Mutating a nanobody against a DUF2007 domain-containing protein

The target, a DUF2007 domain-containing protein from Bacteroidota: MDSNYVKIYTGNTIVVQLMKQRLEDVGINPVIKDETESGRLAGFGTSLPGQPEVYVHESELGKAVQIVETVRNEMEA

The starting nanobody: EVQLVESGGGLVQPGGSLRLSCTTSTSILNFQLLGWYRQAPGKQRELVASITRGGVTDYADSMKGRFTISRDNARNTVFLEMNNLTTEDTAVYYCNAFNYEPGLGTQTYWGQGTQVTVSS

Folding the sequences together gives this model.
Amino acid sequence: MDSNYVKIYTGNTIVVQLMKQRLEDVGINPVIKDETESGRLAGFGTSLPGQPEVYVHESELGKAVQIVETVRNEMEA
Amino acid sequence: EVQLVESGGGLVQPGGSLRLSCTTSTSILNFQLLGWYRQAPGKQRELVASITRGGVTDYADSMKGRFTISRDNARNTVFLEMNNLTTEDTAVYYCNAFNYEPGLGTQTYWGQGTQVTVSS
Repeated sequence: MDSNYVKIYTGNTIVVQLMKQRLEDVGINPVIKDETESGRLAGFGTSLPGQPEVYVHESELGKAVQIVETVRNEMEA
Repeated sequence: EVQLVESGGGLVQPGGSLRLSCTTSTSILNFQLLGWYRQAPGKQRELVASITRGGVTDYADSMKGRFTISRDNARNTVFLEMNNLTTEDTAVYYCNAFNYEPGLGTQTYWGQGTQVTVSS
């Protein structure tokens, strides 16, 4: 992910899916990079355990940061 | 030990203006995002304004062009200029810094907050 997208989180699939949902609920459209999902669909790549990455456009970063912090506190506590 | 110190809060009449400052203990170029958030009693903390290292700004819709965020890299300071204040702007305002660093992950830092009170 380049130029205008910023990685804000990586973690297990369950937390990332919750984070994606929470971001979408406020109108943010995150990009999820998940090598396991990509390899599954294309039939190649490694069978990596879920460590998907969450990216958001830099213009949405301020709203996204608070959501990331809240989800992390809820799920990693 | 990143420290953020807010200043510039206080009591102001409706229609008035304030300028908040947030000074950091390290270079603000170290952060991908700097921002102002606020929390009124009984409400959740909400984004007011943010600015990226590259100068991209974002504002909450409710600010309606009344607030301006800016940064002074040489002084390690981020500012929030607030105009046409109303009683609904009464809150504690917090400075925030964000970075994602490979190996360390998500890093967020908050100041202690500065009170803004808009009252007759």

The site combined a target strand, V6 to T10, with a helical stretch from E58 to R72. Numbering is sequential along each chain and follows no antibody scheme. All structures and binding outcomes here came from prediction, and none was measured.

In the starting model, the binder's CDR3 loop spanned both parts of the site. Its F98 lay against target I8, L61 and V65, Y100 covered target K7 to Y9, and T106 hydrogen bonded to the backbone of target I8. L33 in CDR1 met target L61, while T52 and V56 in CDR2 sat by target E58. The binder's framework residues Y37, R45, L47 and W110 lined the helix. Each step mutated the best design so far, called the parent.

Step 1 paired T52Y with F98W, and computed binding was about unchanged. The tyrosine reached beyond target E58 to V6 and L61, while the tryptophan gave up target L61 and hydrogen bonded to E69. Binder D58 and Y59 gained bonds to target K63, but binder T106 and W110 lost their hydrogen bonds. Gains and losses may have cancelled, and the parent was kept.

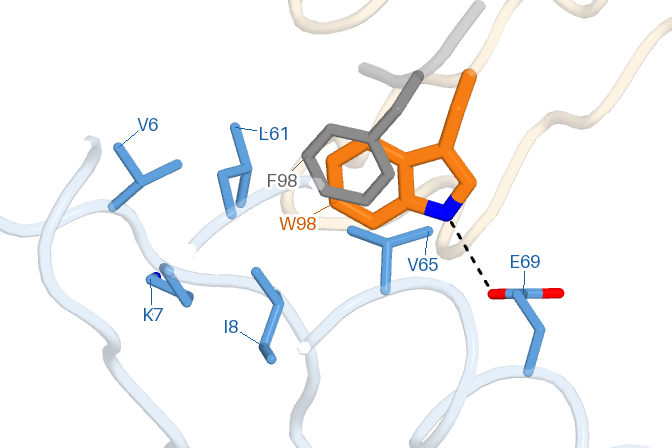
F98W with target V6, K7, I8, L61, V65 and E69, showing the old side chain in gray, the new in orange and the target in blue. Dashes in these pictures mark polar contacts in a single prediction; only those that persist from model to model count as bonds in the text.

Step 2, D58S with T106H, gave a poorer predicted binder. In the parent, D58 in CDR2 only grazed target S59 and K63, whereas T106 bonded to the strand and leaned on target R72. The mutant could not be placed reliably. Histidine may fit badly between strand and helix, though losing a negative charge near target K63 could also have mattered.

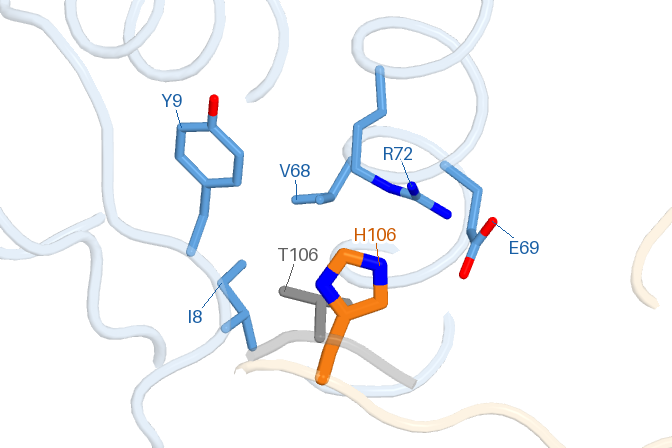
T106H with target I8, Y9, V68, E69 and R72.

With Q32K and T108S in step 3, the modelled interaction got stronger. In CDR1, Q32 had only brushed target V6 and L61, and the lysine settled against V6. In CDR3, T108 had hardly reached target V65 and E69, and the serine hydrogen bonded to E69, perhaps because a hydroxyl orients more freely without a neighboring methyl. Binder T52 eased away from target E58. Either mutation could account for the gain, and both entered the parent.

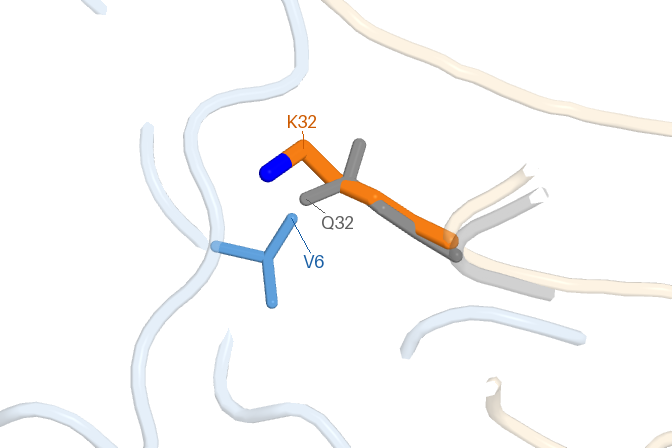
Q32K beside target V6.

Step 4 introduced L33A and Y100V, and computed binding went down sharply. Alanine still touched target L61, and valine kept target K7 and I8, but it lacked the tyrosine's contact with target Y9. Binder R45 also lost its hydrogen bond to target Q66. Both side chains had shrunk, so the pair probably buried less nonpolar surface.

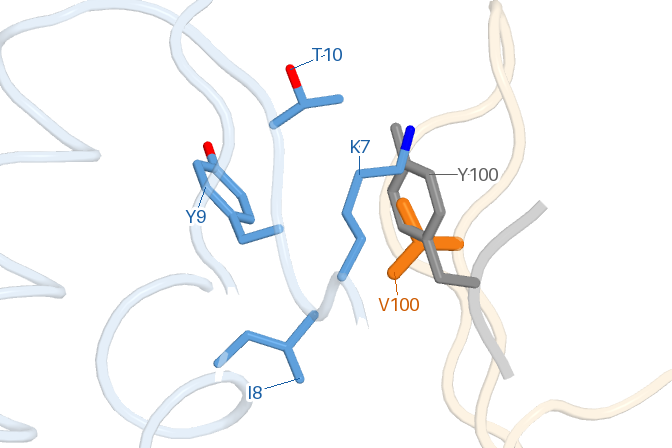
Y100V with target K7, I8, Y9 and T10.

In step 5, S108R alone was predicted to destabilize the complex greatly. The serine's bond to target E69 was removed, and no dependable arrangement of the two proteins emerged. Arginine beside glutamate looks attractive on paper, but a salt bridge needs room and the right geometry, which this position probably did not offer.

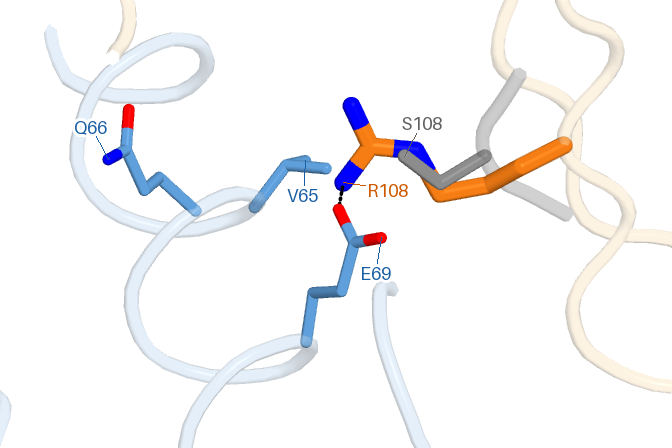
S108R with target V65, Q66 and E69.

Step 6 combined Y100K and S108L, with a strongly negative predicted effect. One mutation removed the ring lying along target K7, I8 and Y9, and the other removed the hydroxyl bonded to target E69. The new contacts were too uncertain to read. Lysine may have been repelled by target K7, and a leucine side chain cannot donate a hydrogen bond.

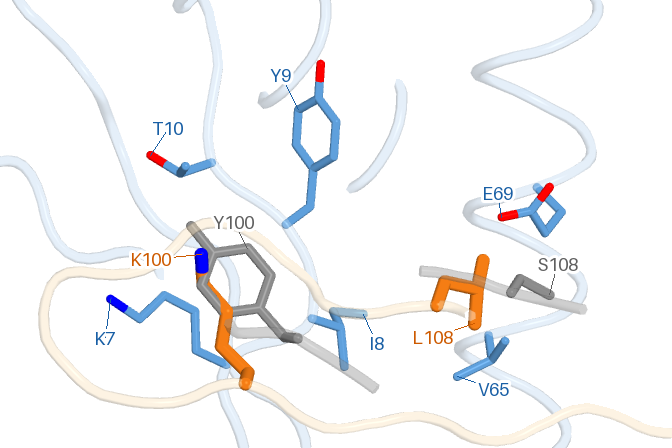
Y100K and S108L with target K7 to T10, V65 and E69.

L33F, in step 7, made the modelled interaction weaker. Leucine had rested on target L61, and the ring extended to G62 and V65 as well, while binder T52 regained target E58. These contacts do not explain the decline, a reminder that touching more residues need not mean fitting better.

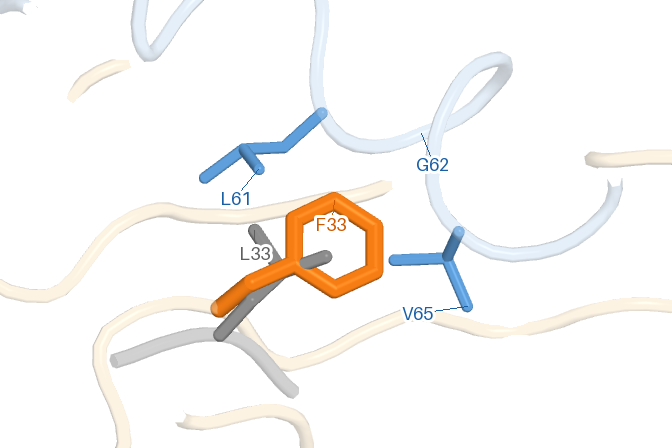
L33F with target L61, G62 and V65.

Step 8 made L33V and Y100D, yielding a much poorer predicted binder. Valine stayed on target L61. Aspartate formed a salt bridge with target K7 and still touched I8 and Y9, while binder K32 and D58 picked up target K7 and S59, respectively. However, binder F98 lost target L61, and binder R45 and T106 lost hydrogen bonds. The new charge pair apparently could not repay those losses and the smaller nonpolar surface.

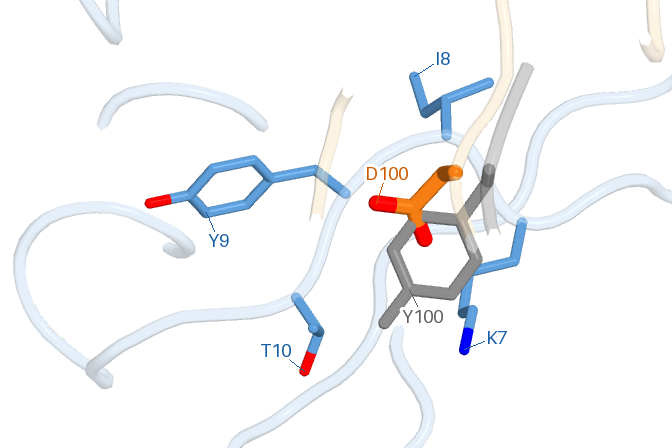
Y100D with target K7, I8, Y9 and T10.

After S50I and F98N in step 9, computed binding fell steeply. S50 in CDR2 had only skimmed target G62, while F98 had covered the hydrophobic patch of target I8, L61 and V65. The mutant's position was unresolved. A small polar amide would be expected to suit that patch poorly, and isoleucine may also have crowded the helix.

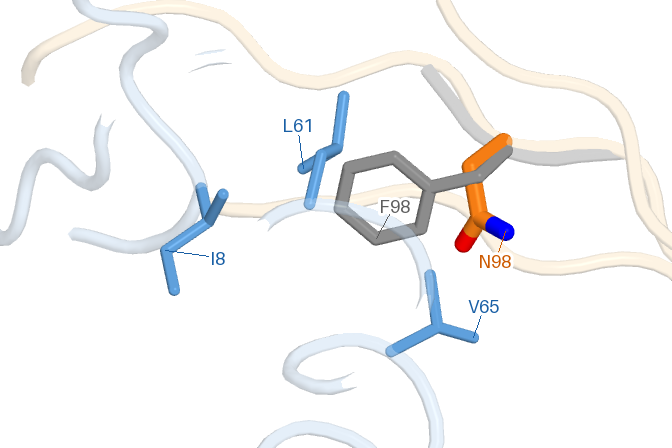
F98N, laid onto the parent's pose, with target I8, L61 and V65.

Step 10 tried L33R with F98I, and the modelled interaction got far weaker. Both original side chains had pressed on target L61, and no trustworthy placement was found without them. Plausibly, arginine brought a charge to a nonpolar surface while isoleucine failed to span the area the ring had covered.

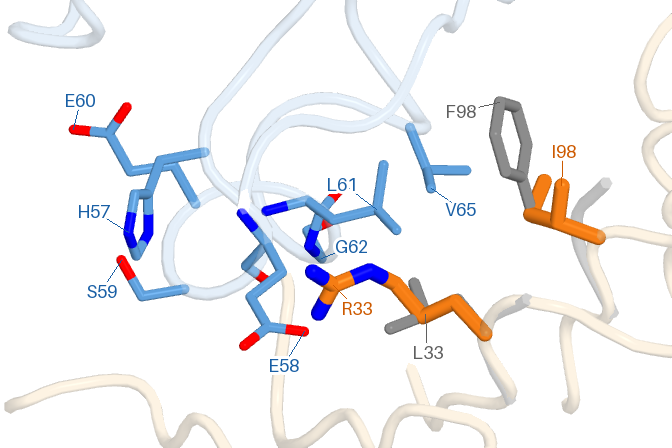
F98I and L33R, laid onto the parent's pose, with target H57 to G62 and V65.

The predicted effect of T52H with F98M, in step 11, was strongly negative. The parent's T52 made only glancing contact with target E58, whereas F98 was seated on target I8, L61 and V65. The mutant gave no reliable contacts. Flexible methionine may be a poor substitute for a flat ring, although the histidine could share the blame.

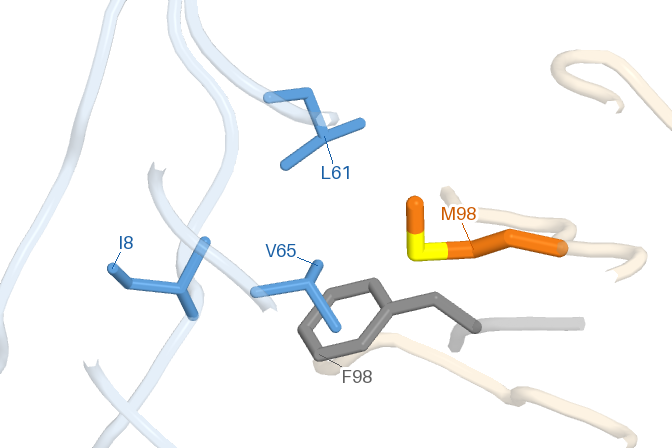
F98M with target I8, L61 and V65.

Step 12 changed CDR2 with S50T and T52K, which were predicted to destabilize the complex severely. The old residues had scarcely met target G62 and E58, and the mutant's placement was uncertain, so the contacts offer little explanation. A positive charge near target E58 was evidently no guarantee of improvement.

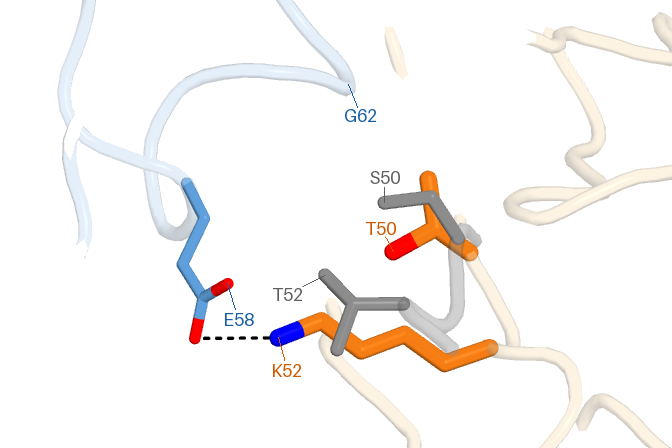
T52K and S50T with target E58 and G62.

Step 13, S108H, produced a far poorer predicted binder. The hydroxyl that had bonded to target E69 was gone, and the model settled on no convincing complex. Histidine can donate hydrogen bonds, as can arginine, so size seems the likelier problem for both.

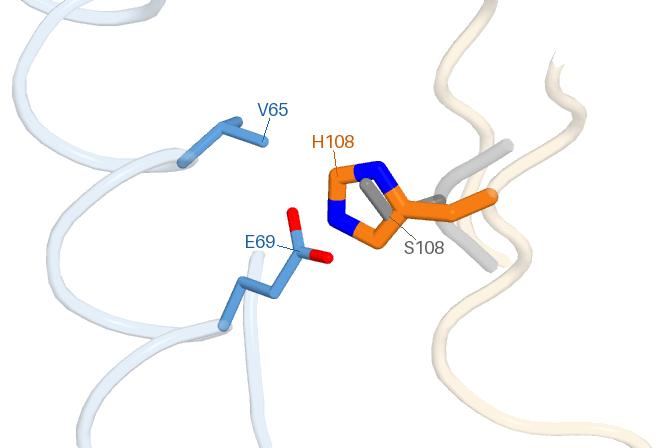
S108H with target V65 and E69.

In step 14, L34M and Y100F were made together, and computed binding went up. Neither leucine nor methionine at binder position 34, in CDR1, had steady contact with the target. Phenylalanine kept target K7, I8 and Y9 and added T10. Dropping the hydroxyl may have let the ring lie better along the strand, though an indirect effect of methionine cannot be excluded. Both mutations were carried forward.

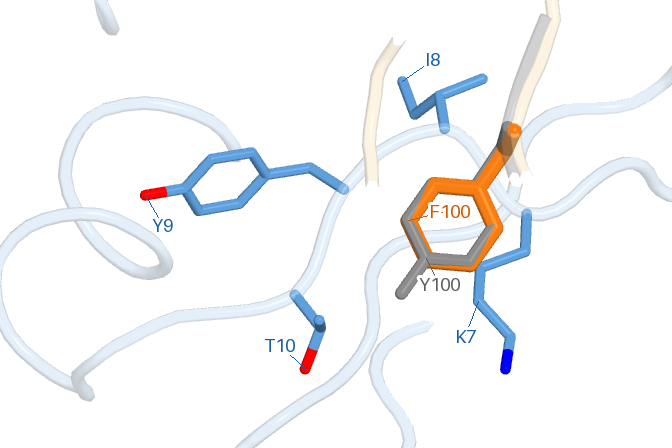
Y100F with target K7, I8, Y9 and T10.

T106V, in step 15, was predicted to stabilize the complex. Valine has nearly the shape of threonine, with a methyl in place of the hydroxyl. It gave up the bond to the backbone of target I8, but nestled among target Y9, V68 and R72, and its own backbone bonded to R72. Binder K32 gained a bond to the backbone of target K7 and binder F98 reached target V68, while binder Y37 left target V65. Nonpolar packing here seems to have been worth more than the hydroxyl's bond. V106 joined the parent.

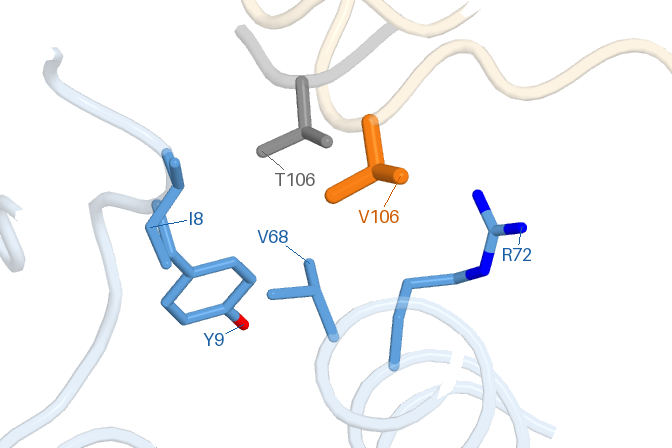
T106V with target I8, Y9, V68 and R72.

Step 16 introduced T52N and V56N, and the modelled interaction became much weaker. In this parent both original residues lay against target E58. N52 hydrogen bonded to it, but N56 was left almost out of reach. Also lost were the bond from binder K32 to target K7, the contact of binder L33 with target G62, and a salt bridge from binder D58 to target K63. Packing against the glutamate may have helped seat the whole nanobody.

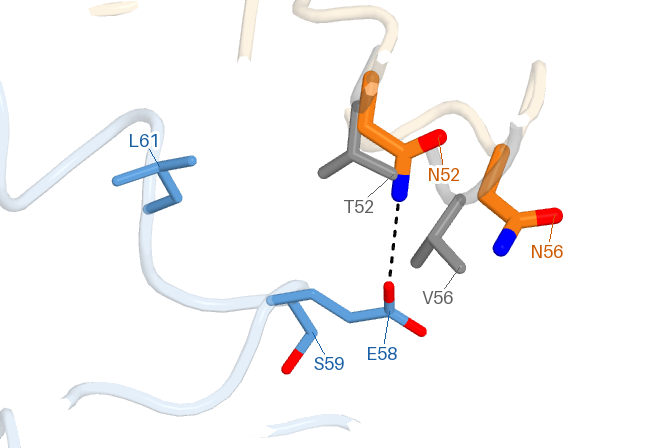
T52N and V56N with target E58, S59 and L61.

With L33I in step 17, computed binding went down. Leucine had touched target L61 and G62, whereas its isomer kept only L61, and binder F98 lost its own contact with that residue. Branching closer to the backbone probably disturbed how the two binder side chains shared the helix surface.

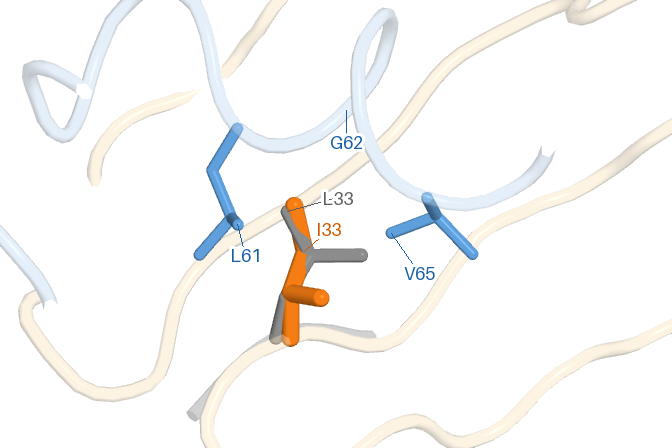
L33I with target L61, G62 and V65.

The best design overall came from step 15 and carried Q32K, L34M, Y100F, T106V and T108S. It was a far better predicted binder than the start, and its interface was modelled with confidence.

Its sequence: EVQLVESGGGLVQPGGSLRLSCTTSTSILNFKLMGWYRQAPGKQRELVASITRGGVTDYADSMKGRFTISRDNARNTVFLEMNNLTTEDTAVYYCNAFNFEPGLGVQSYWGQGTQVTVSS

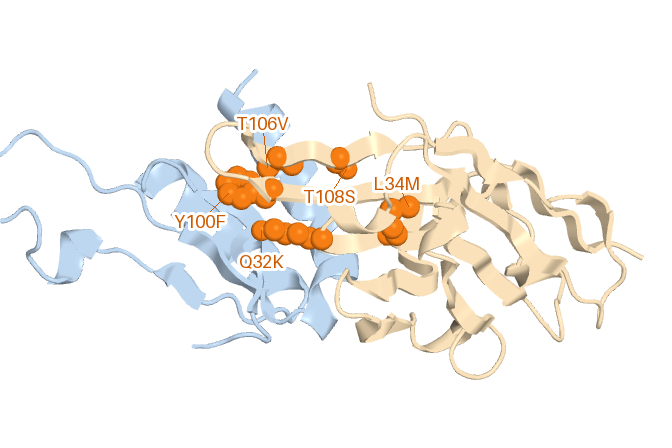
The final complex, with the target in pale blue, the binder in pale orange and the side chains that differ from the start as orange spheres.

Against this target, the predictions favor a nonpolar center on the binder. That means an aromatic ring at 98 over target I8, L61, V65 and V68, phenylalanine at 100 along target K7 to T10, valine at 106 among target Y9, V68 and R72, and leucine at 33 on target L61 and G62. Single mutations support the choices at 33 and 106, whereas those at 98 and 100 are inferred from paired changes.

Around that center, the predictions favor a small hydrogen bond donor, serine, at 108 facing target E69, lysine at 32 by target V6 and K7, threonine and valine at 52 and 56 against target E58, and aspartate at 58 opposite target K63. The binder's Y37, R45, L47 and W110 lined the helix in the final model but were never varied.

The predictions argue against bulk at 108, reshaping the leucine at 33, replacing the rings at 98 or 100 with aliphatic or polar side chains, and making both 52 and 56 asparagine. They also caution against choosing a residue merely because its charge complements the target's, since fit and retained packing appeared to matter more.